The binder covers a patch of a Nonomuraea phosphopantetheinyl transferase where a strand near the N-terminus meets neighbouring helices and loops. This surface offers hydrophobic side chains, a few charged ones and backbone groups available for hydrogen bonds.

Target sequence: MNRWGSAMVGFAGLSRPQELVGDMRLEEVYTAAERLRSGYGRTLQHWAGRLAGKYAVLRLLGVSATAEHLGQAEVLPRPTANCAKTAVCHTGHPPAVRLAGALRAAAGPGQQIRLSLSHTDGKVLAVAVASARLPEDEDEA

The binder is a 115-residue nanobody that starts as: QLQLVESGGGLVQAGGSMRLSCAASRNLNGYTTGWHRQAPGKQRELVAKIEFGFPSYADSVKGRFTISRDNTKNTVYLQMNSLKVEDTAVYYCAAQSAVSKKTYWGQGTQVTVSS

The predicted pose of the binder on its target:
């Protein structure tokens, strides 16, 4: 059983996000929200980071890297509750992953996935770690 | 369809250096790429690969060989230094799709290390 997965995606020398996904369709690999948020950047770093995060999650879960599966691992920054309350959120919202379809099923109900992204010049490294989900659903009605 | 073409092989004296190139017919993103070799009468063995962006090497070549990739040229390289007679083999470029798991092979290039 994998307890972590990692991936690295290089974007140096590339100019279009399609080049990151090779033969896969960009709209299948990235959700509409991911494409919108990534399109605001001046480089492909955000595109590469989300892709690295997707690969790390798929590797963690032992799921094959099809375009459909990559699209089922949505990677977006998530504001903290304090950040949303104060409306003072500089940079640094941590990346969060949301699973859909087959990936949600593969993770199982007791798993929480945490994602860490870091970058060097022209490359992004992602690490995904699975842990037991804390009892965060005390408010289930 | 992915096509791979190796070049750069030939004859070199022991202790010498050589760089192999593998030109791909298209972008190698989504592929694990690497080099294998096969000496006469032996099974093909992995020499070096780049998987999820990380290089790794067979123990017999660590510290002497370096694999790299230039995505703008769709090319994978193998820099071979401090060559030994036992490095003599046909070297094959390989790329495996992370999507389909299919492996594509080049036709190979001969490397001969003379003493």
């Amino acid at each position: 059983m994998n307890r972590w997965g990692s991936a690295m995606v290089g974007f140096a020398g590339l100019s279009r996000p399609q080049e990151l996904v090779g033969d896969m369709r960009l709209e299948e690999v990235y959700t509409a929200a991911e494409r919108l948020r990534s399109g605001y950047g001046r480089t492909l770093q955000h595109w590469a980071g989300r892709l690295a995060g997707k690969y790390a999650v798929l590797r963690l879960l032992g799921v094959s890297a099809t375009a459909e599966h990559l699209g089922q691992a949505e990677v977006l920054p998530r504001p903290t509750a304090n950040c949303a309350k104060t409306a003072v959120c500089h940079t640094g919202h941590p990346p969060a992953v949301r699973l859909a379809g087959a990936l949600r099923a593969a993770a199982g109900p007791g798993q929480q996935i945490r994602l860490s992204l870091s970058h060097t010049d022209g490359k992004v490294l992602a690490v995904a770690v699975a842990s037991a989900r804390l009892p965060e659903d005390e408010d289930e009605a | 369809q992915l096509q791979l073409v190796e070049s750069g092989g030939g004859l070199v004296q022991a202790g010498g250096s050589m760089r192999l190139s593998c030109a791909a017919s298209r972008n190698l993103n989504g592929y694990t790429t690497g080099w294998h070799r096969q000496a006469p009468g032996k099974q093909r063995e992995l020499v070096a690969k780049i998987e999820f962006g990380f290089p790794s090497y067979a123990d017999s070549v660590k510290g002497r060989f370096t694999i790299s990739r230039d995505n703008t040229k769709n090319t994978v390289y193998l820099q071979m230094n401090s060559l030994k007679v036992e490095d003599t083999a046909v070297y094959y470029c390989a790329a495996q799709s992370a999507v389909s798991k299919k492996t594509y092979w080049g036709q190979g290039t001969q490397v001969t290390v003379s003493s």

Numbering is sequential along each chain and follows no antibody scheme. All structures and effects described here are computed predictions, and none has been checked by experiment.

At the start, CDR1 lies along target residues Glu19 to Asp23, with a salt bridge from binder Arg26 to Asp23. CDR2 covers the target strand around Met8, CDR3 reaches target Met24, and framework Thr72 rests on target Gly13. Each design makes one edit to the parent sequence, the best so far, and is compared with it.

## Design 1: G53M

G53M in CDR2 is predicted to be damaging. Binder Gly53 only grazes target Met8, and with methionine the binder has no reliable placement. A long side chain may crowd the strand, or the loop may need the backbone freedom of glycine.

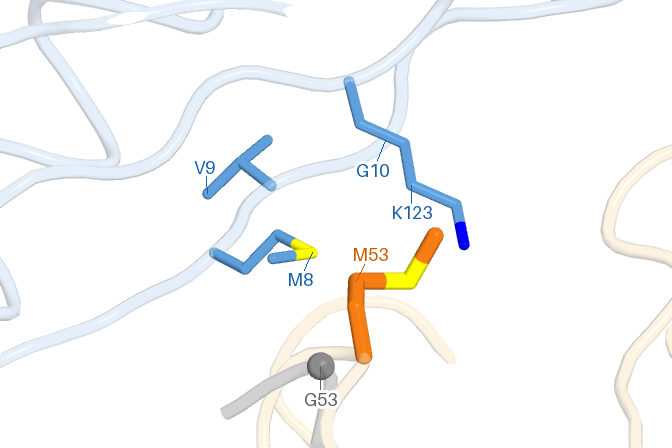
G53M laid onto the parent pose near target Met8 and Gly10, with the old residue gray, the new one orange and target residues blue. In every panel, a dashed line is a polar contact in that particular model; the text goes by what most predictions agree on, which may be fewer bonds.

## Design 2: N29H

With N29H in CDR1, the design ranks lower. Binder Asn29 hydrogen-bonds to the backbone of target Glu19 and packs against Leu20. The histidine variant's pose is uncertain, but its bulkier ring may be unable to reproduce that arrangement.

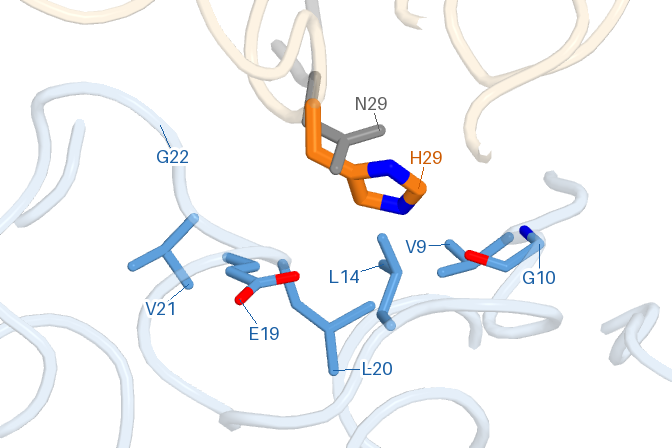
N29H beside target Glu19, Leu20 and Val21.

## Design 3: N29K

The predicted effect of N29K is negative, and no dependable complex emerges. Lysine can donate hydrogen bonds, but its charged tip probably reaches too far to replace the asparagine amide at target Glu19.

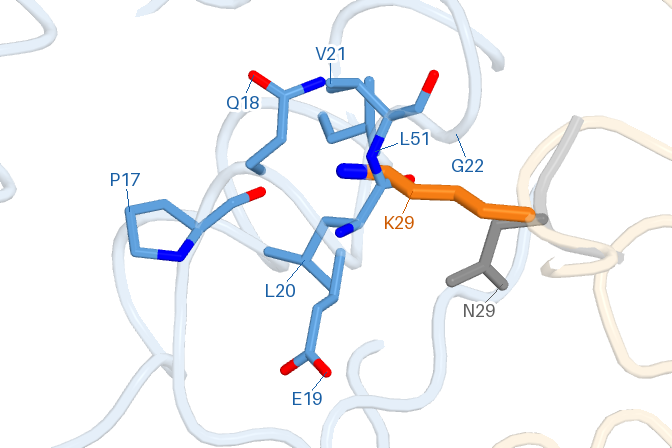
N29K laid onto the parent pose near target Gln18, Glu19 and Leu20.

## Design 4: N29V

The N29V design is predicted to bind worse. Valine has no side-chain donor for the bond to target Glu19, and it branches close to the backbone. Any hydrophobic packing on Leu20 apparently fails to compensate, though the pose is too doubtful to tell.

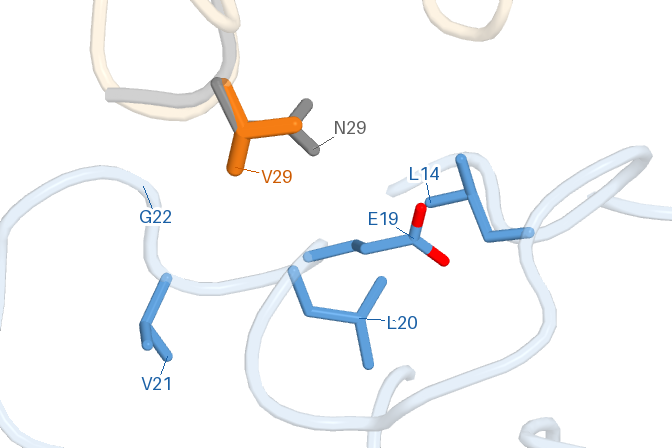
N29V laid onto the parent pose near target Leu14, Glu19 and Leu20.

## Design 5: N27P

N27P in CDR1 ranks lower than the parent sequence. Binder Asn27 also hydrogen-bonds to the backbone of target Glu19. Proline cannot donate that bond and restricts the shape of the loop, and either could explain why the variant finds no clear position on the target.

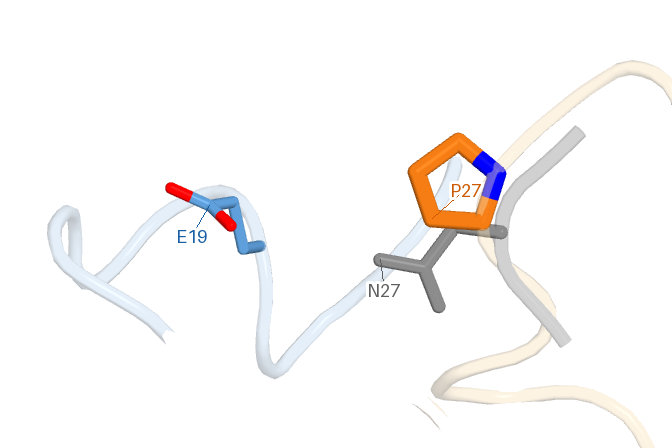
N27P next to target Glu19.

## Design 6: V99S

V99S in CDR3 is predicted to be advantageous and enters the parent sequence. Both valine and serine pack against target Met24, so the contacts do not explain the gain. A smaller, polar side chain may simply suit this loop position better.

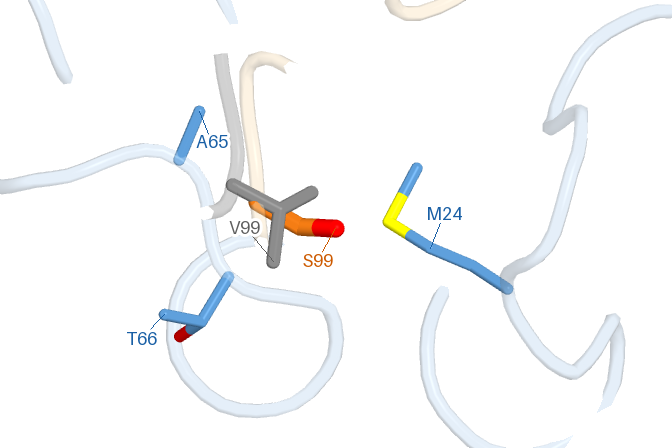
V99S with target Met24, Ala65 and Thr66.

## Design 7: F52M

F52M in CDR2 has a negative predicted effect. Binder Phe52 sits against target Ala7, Tyr55 and Arg59, while its backbone hydrogen-bonds to that of Met8. With methionine, the binding mode is unclear. The flat, rigid ring plausibly fills this site and steadies the backbone pairing better than a flexible chain does.

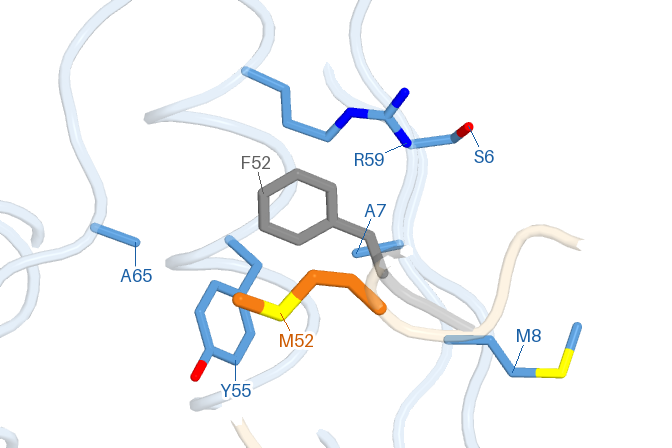
F52M laid onto the parent pose among target Ala7, Met8, Tyr55 and Arg59.

## Design 8: N29M

N29M is predicted to be severely damaging. Methionine gives up the side-chain hydrogen bond to target Glu19 and needs more room beside Leu20. Crowding is a reasonable guess, although there is no trustworthy pose to check it against.

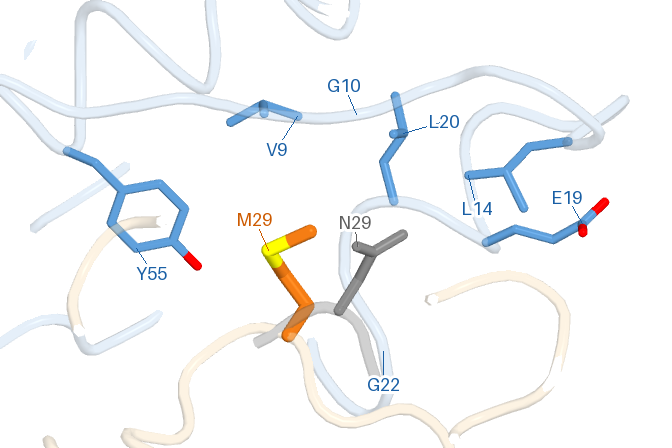
N29M near target Leu14, Glu19, Leu20 and Tyr55.

## Design 9: F54L

F54L in CDR2 is predicted to be tolerated, ranking about level with the parent sequence, and is not carried forward. Binder Phe54 contacts target Ser6, Ala7, Met8 and Leu125. Leucine keeps only Ser6 and Ala7, and binder Ser99 also loses its contact with target Met24. These losses cost little, which suggests that partial hydrophobic cover of the strand is enough here.

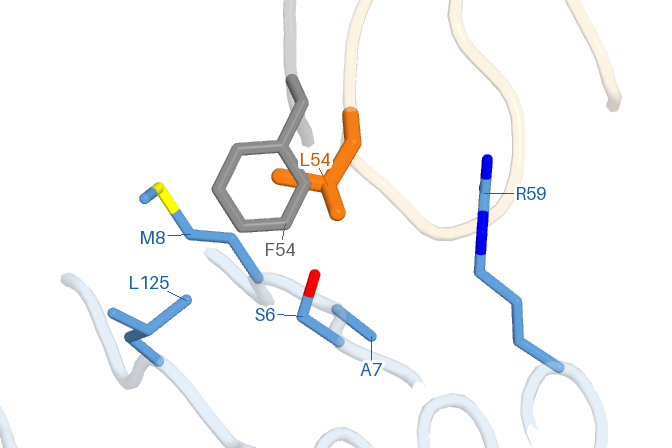
F54L with target Ser6, Ala7, Met8 and Leu125.

## Design 10: N29S

N29S ranks far lower, and the binder cannot be placed with confidence. Serine is small and polar, so bulk alone cannot account for the losses at this position. Its hydroxyl may fall short of the target Glu19 backbone that asparagine reaches.

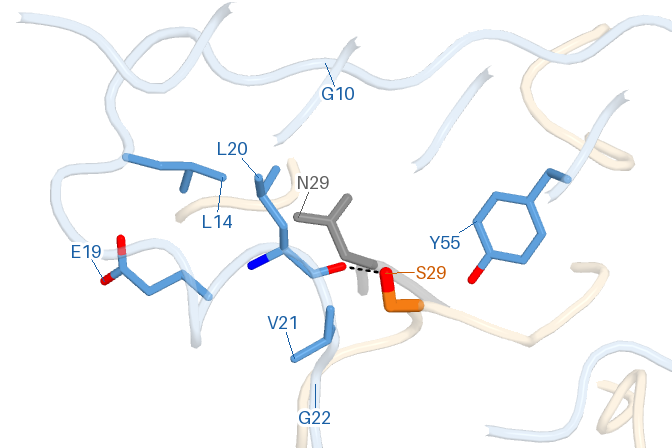
N29S beside target Glu19, Leu20 and Gly22.

## Design 11: N29V

N29V, now made in the parent sequence carrying Ser99, has a strongly negative predicted effect. The amide that bonds to target Glu19 is again removed, and the pose is again unresolved. The CDR3 edit does not make valine acceptable in CDR1.

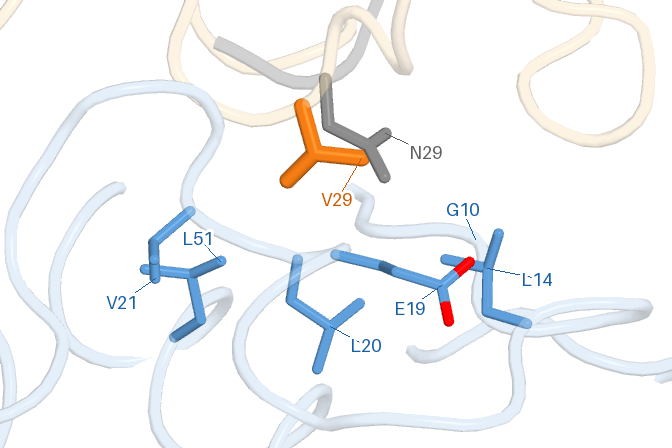
N29V near target Glu19, Leu20, Val21 and Leu51.

## Design 12: G53K

With G53K, the nanobody is predicted to bind far worse. The light touch of glycine on target Met8 gives way to an ill-defined complex. Since methionine also ranks lower, the likely problem is size or loop geometry between binder Phe52 and Phe54, perhaps aggravated by charge.

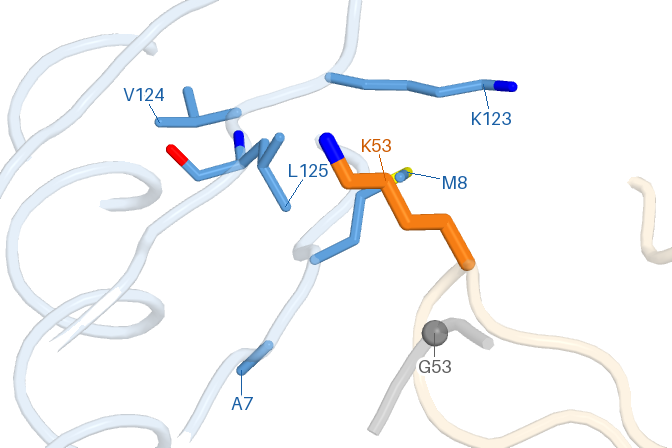
G53K laid onto the parent pose near target Met8, Lys123 and Leu125.

## Design 13: N29G

N29G is predicted to be highly advantageous and joins V99S in the parent sequence. The hydrogen bond to target Glu19 and the packing on Leu20 give way to glancing contacts from Glu19 through Asp23, while binder Asn27 gains packing on target Gly22.

Such light contacts hardly explain so large a gain. One reading fits all the variants: the site is tight or needs an unusual backbone shape, and asparagine partly offsets that cost with its hydrogen bond. The other side chains do not, whereas glycine avoids the cost altogether.

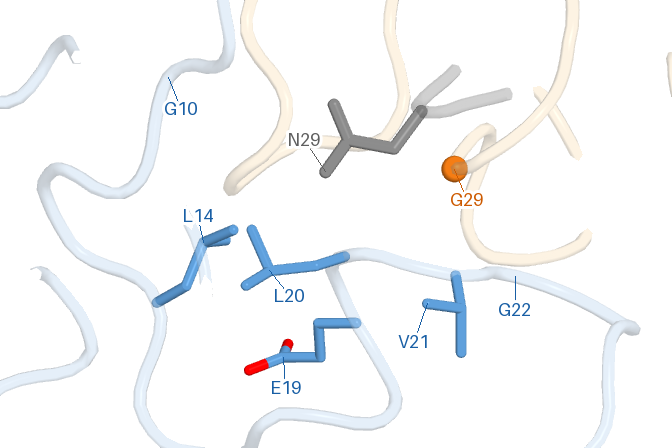
N29G alongside target Glu19, Leu20, Val21 and Gly22.

## Design 14: A98I

The predicted effect of A98I in CDR3 is positive, and the edit is kept. Alanine touches target Ala65, whereas the larger isoleucine packs against Tyr55, an aromatic partner suited to its hydrophobic side chain. CDR1 adjusts too: binder Gly29 gains a backbone-to-backbone hydrogen bond with target Gly22, while binder Asn27 loses its bond to Glu19 and its packing on Gly22. The benefit could come from either loop.

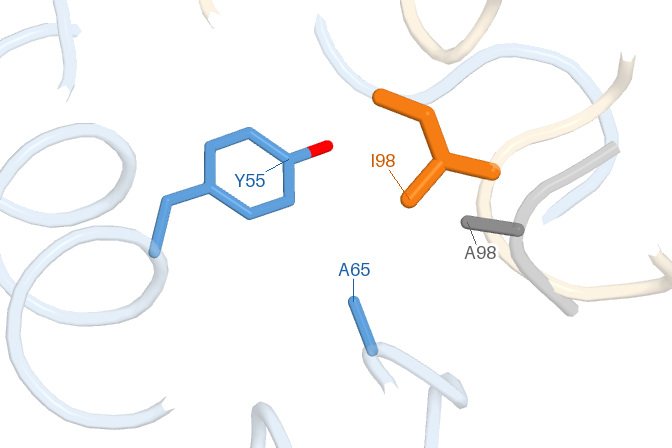
A98I with target Tyr55 and Ala65.

## Design 15: G30F

G30F in CDR1 ranks far lower and is dropped. Binder Gly30 skims target Leu20, Val21, Gly22 and Tyr55, and the phenylalanine variant has no convincing pose. The loop probably runs too close to the target here to admit a ring.

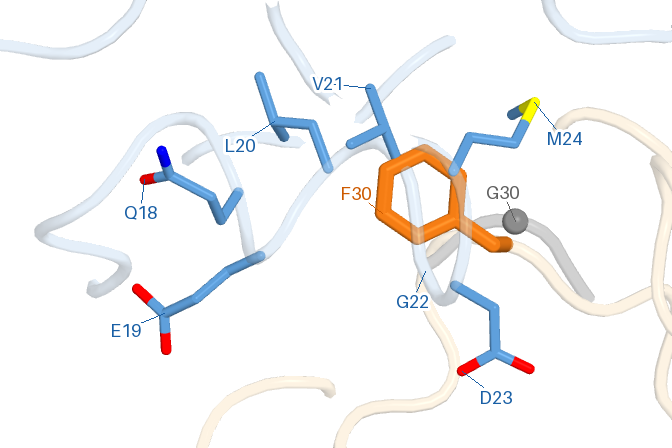
G30F laid onto the parent pose near target Leu20, Val21, Gly22 and Met24.

## The highest-ranked design

The best design combines N29G, A98I and V99S. It ranks far higher than the start, and its interface is predicted with confidence.

Its sequence is: QLQLVESGGGLVQAGGSMRLSCAASRNLGGYTTGWHRQAPGKQRELVAKIEFGFPSYADSVKGRFTISRDNTKNTVYLQMNSLKVEDTAVYYCAAQSISSKKTYWGQGTQVTVSS

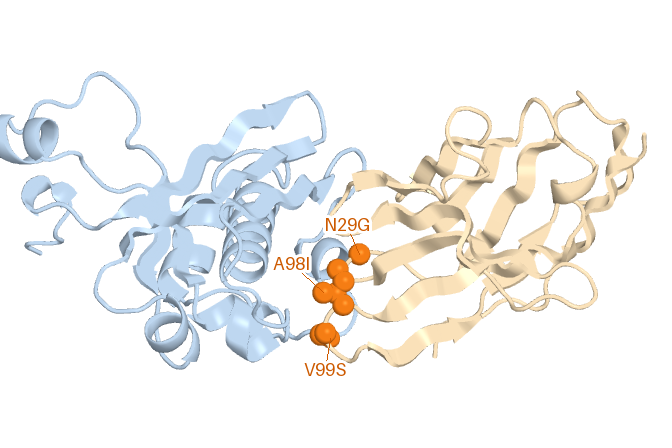
The whole final complex, with the target pale blue, the binder pale orange and the side chains that differ from the start as orange spheres.

## What this target wants

The predictions favor a binder that pairs with the target's backbone and adds hydrophobic packing nearby. In CDR2, they favor aromatic Phe52, which covers target Ala7, Tyr55 and Arg59 and bonds through its backbone to Met8. Binder position 54 accepts phenylalanine or leucine over the strand. In CDR3, isoleucine is preferred to alanine at 98, against target Tyr55, and serine to valine at 99, against target Met24.

In CDR1, the predictions favor Gly29, whose backbone bonds to target Gly22. Binder Asn27 and Thr72 add packing on target Glu19 and Gly13, respectively, while the starting salt bridge from binder Arg26 is absent from the final interface. The binder edits to avoid, as modelled, are proline at 27, methionine at 52, large side chains in place of Gly30 or Gly53, and any of the tested side chains at 29, where asparagine is the least costly.